The starting design was an antibody Fv modelled against YedD, an uncharacterized lipoprotein from Salmonella typhimurium.

Target: CAEVENYNDVVKTPAPAGLEGYWQSKGPQRKLVSPEAIASLVVTKEGDTLDCRQWQRVIALPGKLTMLSDDLTNVTVKRELYEIERDGNTLEYDGMTLQRVARPTPECAAALEKTPLPTPLPTPLP

Starting design: VH: QVQLQESGPGLVKPSQTLSLTCSFSGFSLSTGNYLVGWIRQPSGKGLEWLAHISYQDVTYYNPSLKSRLTISKDTSKNQVSLKITSVTAADTAVYFCARAKVYRLAFDSWGQGTLVTVSS VL: DIQMTQSTSSLSASVGDRVTITCRASQSVGKYLNWYQQKPGKAVKLLIYWASKLQSGVPSRFSGSGSGTDYTLTISSLQQEDFATYFCQQDDSLPWTFGQGTKLEIK

Numbering is sequential along each chain. All structures and binding outcomes were computational estimates, and none was measured.

Heavy-chain CDR-H1 and CDR-H2 lay along the target's proline-rich tail, P120 to P126, while CDR-H3 reached that tail and target R103 and E113. Light-chain Y32 and W50 rested against the target helix around P106, light-chain D91 formed a salt bridge with target R103, and light-chain L94 met the tail's end.

## Variant 1: heavy-chain L105E

Heavy-chain L105 lay against target R103 and P124. Its replacement by glutamate was predicted to be detrimental. The glutamate kept the proline contact and formed a salt bridge with R103, but this perhaps did not repay the cost of partly burying a charge.

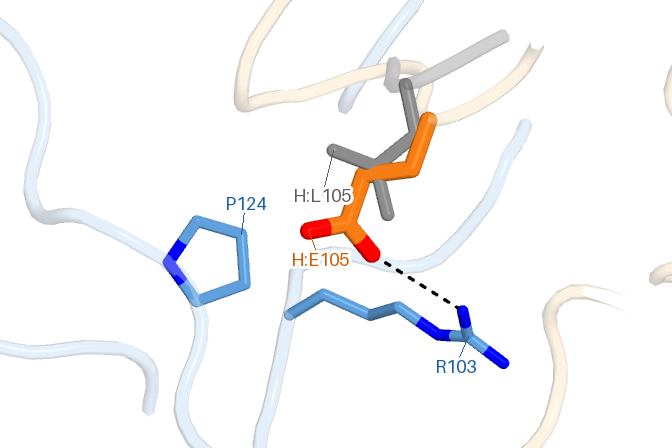
Heavy-chain L105E, with the old side chain gray, the new one orange, and target R103 and P124 blue. In every panel, a dashed line is a polar contact in that particular model; the text goes by what most predictions agree on, which may be fewer bonds.

## Variant 2: heavy-chain Y60D

Heavy-chain Y60 rested on target P126. Introduced here, aspartate conserved the predicted affinity, and the incumbent stayed. The shorter side chain only grazed P126, suggesting that the ring's contact was dispensable.

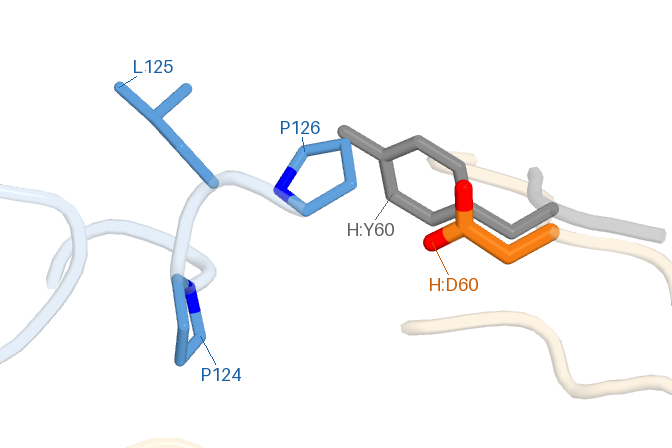
Heavy-chain Y60D with target P124, L125 and P126.

## Variant 3: heavy-chain Q56D

Heavy-chain Q56 hydrogen-bonded to target E20 and T123. What Q56D produced was essentially unaltered binding in the model, and it was not kept. Aspartate retained a bond to T123 but brought like charge near E20. New light-chain contacts with target P104 and P106 may have compensated.

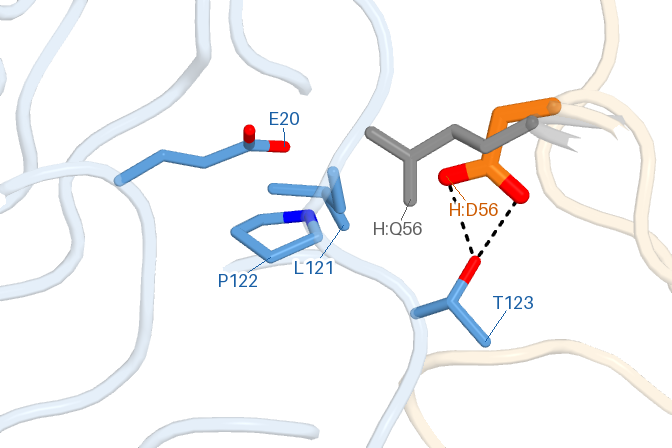
Heavy-chain Q56D with target E20 and L121 to T123.

## Variant 4: heavy-chain K101F

Heavy-chain K101 formed a salt bridge with target E113. The computed verdict on K101F was strongly detrimental. No reliable binding arrangement emerged, plausibly because a bulky, uncharged ring could not replace the charge pair.

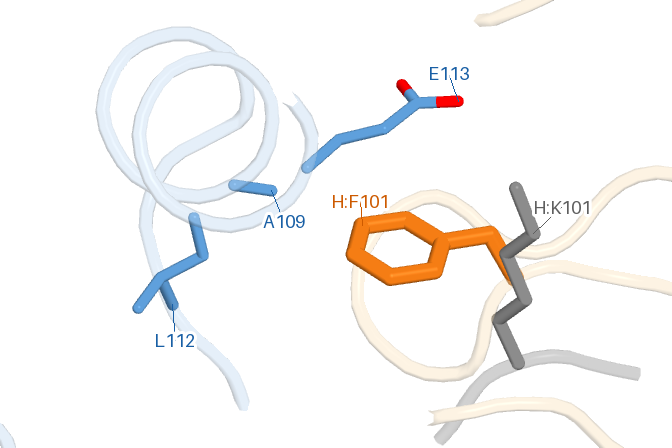
Heavy-chain K101F with target A109, L112 and E113.

## Variant 5: light-chain L94Q

Light-chain L94 touched target P126. Glutamine in its place improved the predicted affinity, and this variant became the incumbent. The proline contact persisted, and heavy-chain Y55 gained a hydrogen bond to the target P120 backbone. A polar side chain may have better suited the tail's end.

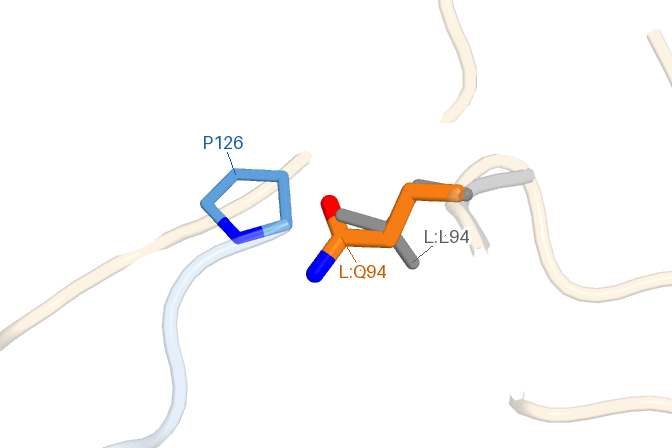
Light-chain L94Q with target P126.

## Variant 6: light-chain W50L

Light-chain W50 covered target P106, A109 and A110 in the incumbent. W50L produced weaker predicted binding. Leucine reached only P106, suggesting that the broad indole was needed to span the helix's small alanine side chains.

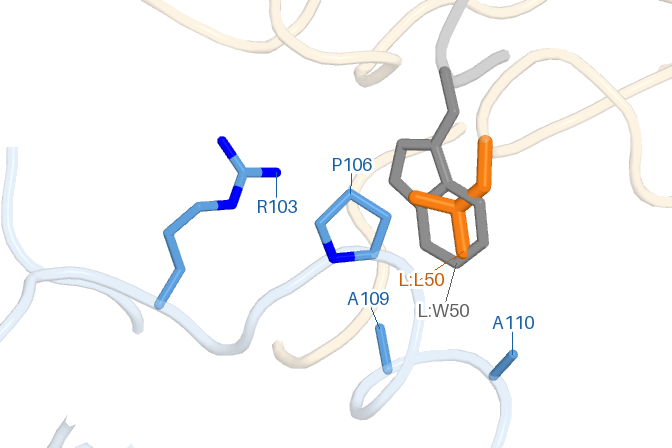
Light-chain W50L with target R103, P106, A109 and A110.

## Variant 7: light-chain Q94R

Light-chain Q94 sat against target P126. Replacement by arginine was computed to be inconsequential, so glutamine stayed. Arginine kept that contact and bonded to the target L125 backbone, but heavy-chain Y55 and Y60 lost tail contacts, possibly cancelling the gain.

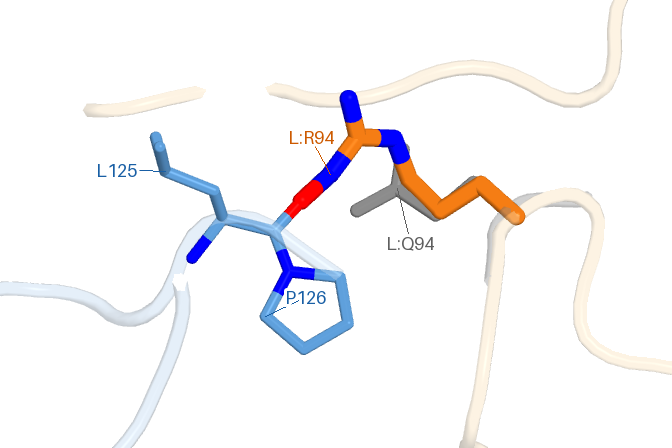
Light-chain Q94R with target L125 and P126.

## Variant 8: heavy-chain V58L

Heavy-chain V58 abutted target T123. Introduced into the incumbent, V58L compromised the predicted affinity. Leucine still met T123, but heavy-chain Y55 lost contacts with target P120 and L121, as though the extra bulk had shifted the loop.

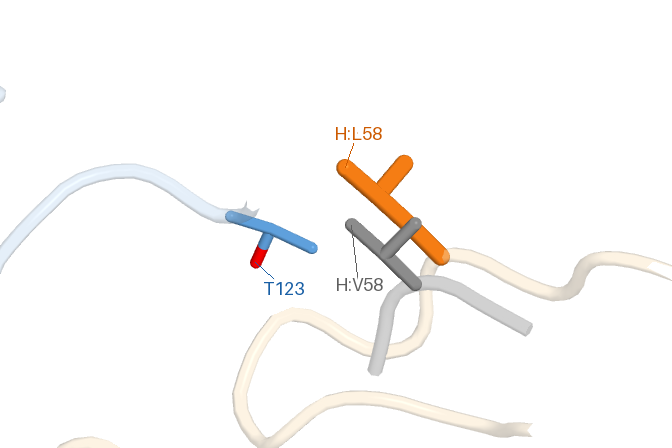
Heavy-chain V58L with target T123.

## Variant 9: heavy-chain Y60D

Heavy-chain Y60, still against target P126, was again replaced by aspartate, now alongside light-chain Q94. This produced slightly tighter predicted binding and became the incumbent. Aspartate again scarcely reached P126, and heavy-chain Y55 lost its bond to target P120, so the contacts did not explain the small gain.

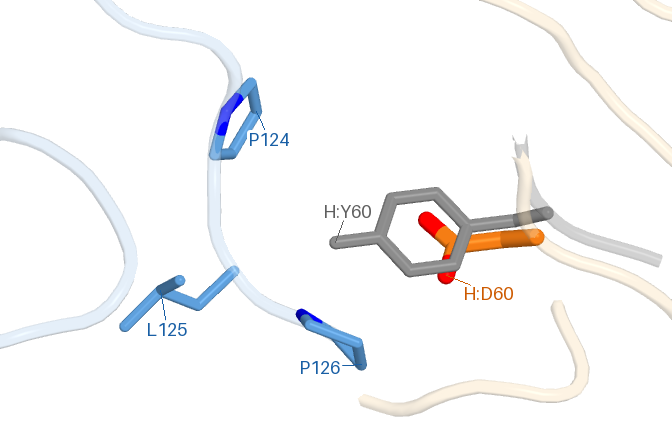
Heavy-chain Y60D with target P124 to P126.

## Variant 10: light-chain V29I

Light-chain V29 had no persistent target contact. V29I was predicted to be inconsequential and was not retained. Isoleucine likewise stayed clear of the target. Light-chain K31 lost its contacts with target P106 and E107, which suggested that they contributed little.

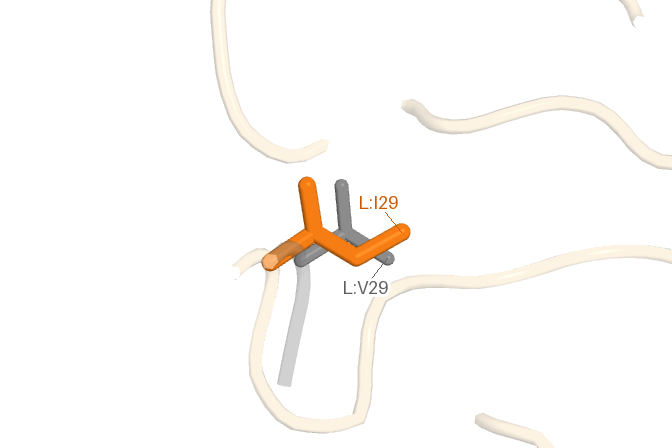
Light-chain V29I, with no target residue near enough to draw.

## Variant 11: light-chain Y32I

Light-chain Y32 lay across target R103 and P106. Isoleucine here severely compromised the modelled affinity. It only brushed R103, and heavy-chain R104 and L105 also lost contacts with that target arginine. The flat ring had probably helped seat it between the two chains.

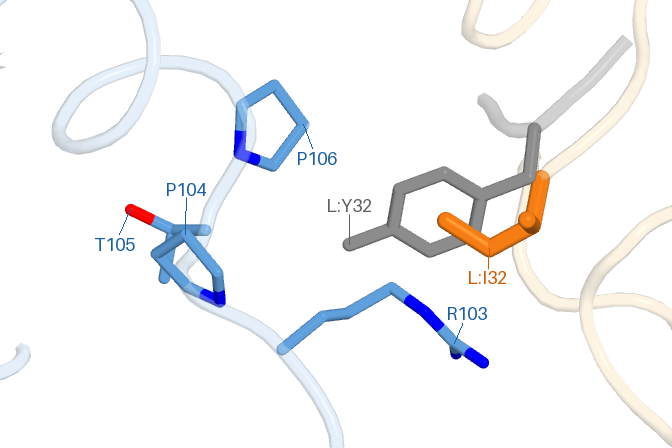
Light-chain Y32I with target R103 to P106.

## Variant 12: heavy-chain N33I

Heavy-chain N33 touched target P120 and L121 and hydrogen-bonded to the latter's backbone. What N33I produced was far weaker predicted binding. The complex could not be modelled with confidence, possibly because isoleucine's side chain could not supply that bond.

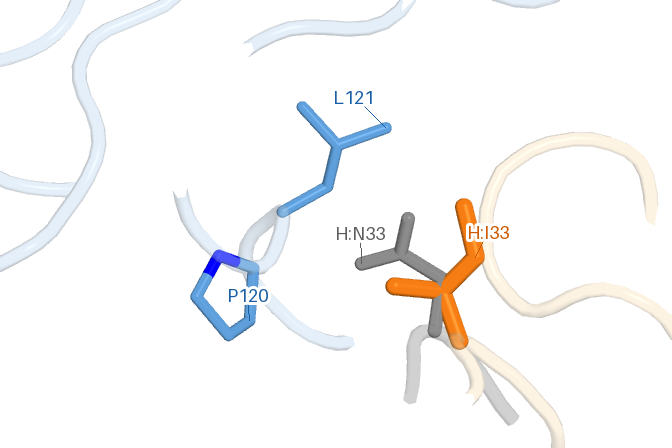
Heavy-chain N33I with target P120 and L121.

## Variant 13: heavy-chain V102Y

Heavy-chain V102 nestled against target L121 and P124. The computed verdict on V102Y was strongly detrimental. No dependable structure resulted; tyrosine was probably too large for the space beside the tail.

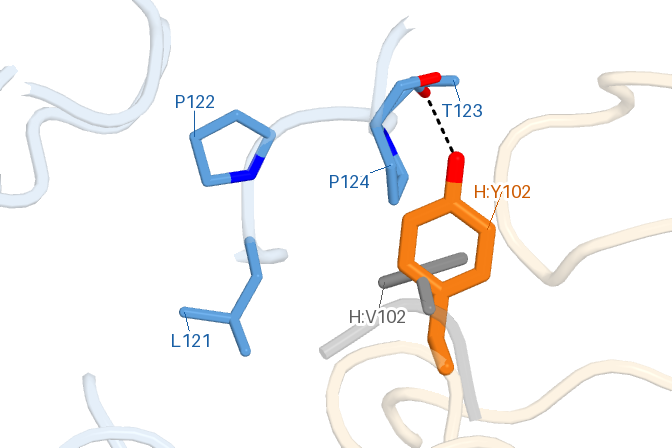
Heavy-chain V102Y with target L121 to P124.

## Variant 14: heavy-chain K101R

Heavy-chain K101 remained paired with target E113. Introducing arginine lowered the predicted affinity. It hardly contacted E113, which lost a hydrogen bond to heavy-chain Y103 while gaining a salt bridge with heavy-chain R104. Together with K101F, this suggested that lysine's shape mattered as well as its charge.

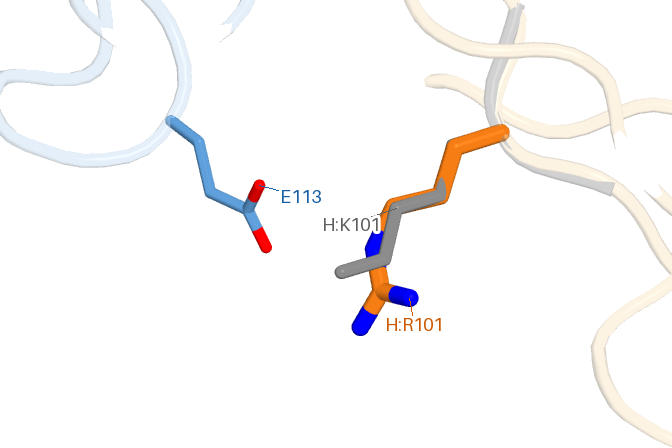
Heavy-chain K101R with target E113.

## Variant 15: light-chain Y32E

Light-chain Y32, the ring against target R103 and P106, was replaced by glutamate. This produced much weaker predicted binding, with no trustworthy placement of the binder. As with isoleucine, losing the aromatic surface was the likely cause, even with an opposite charge offered to R103.

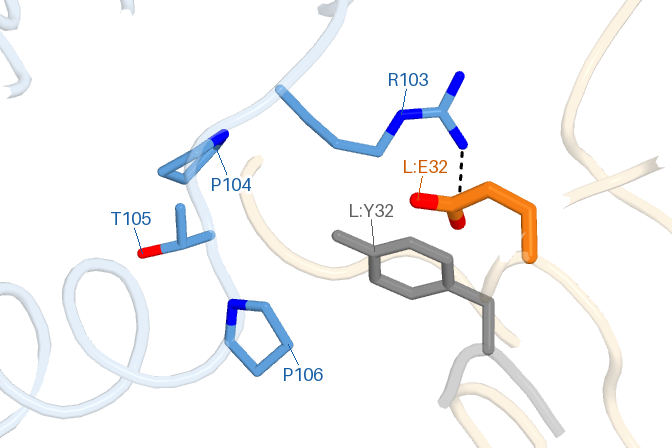
Light-chain Y32E with target R103 to P106.

## Variant 16: heavy-chain D57G

Heavy-chain D57 made no lasting target contact. D57G was predicted to be beneficial and became the incumbent. Glycine made none either, so contacts did not explain the result. It may have eased the CDR-H2 turn or removed an unfavorable charge.

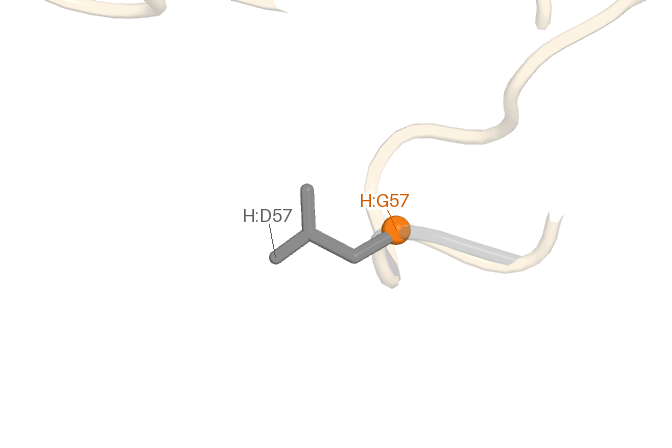
Heavy-chain D57G, with no target residue near enough to draw.

## The final design and what the predictions favored

The best design carried light-chain L94Q with heavy-chain Y60D and D57G. Its interface was confidently modelled, and its predicted binding was far better than that of the starting design.

Final design: VH: QVQLQESGPGLVKPSQTLSLTCSFSGFSLSTGNYLVGWIRQPSGKGLEWLAHISYQGVTDYNPSLKSRLTISKDTSKNQVSLKITSVTAADTAVYFCARAKVYRLAFDSWGQGTLVTVSS VL: DIQMTQSTSSLSASVGDRVTITCRASQSVGKYLNWYQQKPGKAVKLLIYWASKLQSGVPSRFSGSGSGTDYTLTISSLQQEDFATYFCQQDDSQPWTFGQGTKLEIK

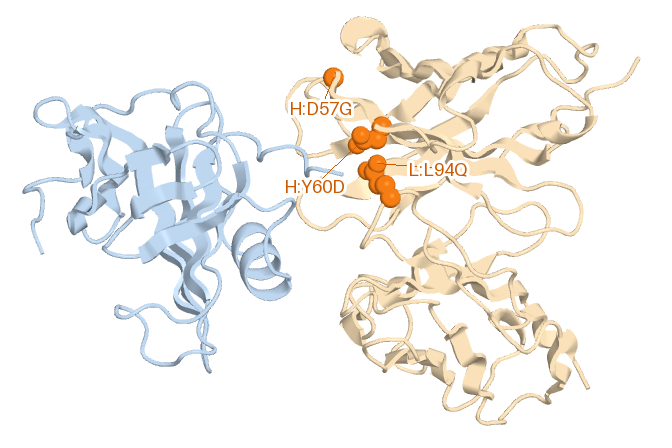
The final complex, with the target pale blue, the binder pale orange and the changed side chains as orange spheres.

The predictions favored preserving the residues that held the target's tail and helix. Along the tail, these were a small hydrogen-bonding amide at heavy-chain N33 and compact hydrophobic side chains at heavy-chain V58 and V102. Around target R103 and the helix, they were aromatic rings at light-chain Y32 and W50, a nonpolar side chain at heavy-chain L105, and heavy-chain K101 facing target E113. Heavy-chain S54, Y55 and Y103 and light-chain D91 also made contacts but were never varied.

Predicted gains came from the periphery: glutamine at light-chain 94, glycine at heavy-chain 57 and, slightly and only in the later background, aspartate at heavy-chain 60. The predictions disfavored enlarging the contacting valines, removing the helix-facing rings, making polar anchors hydrophobic, and trading close packing for a prospective salt bridge.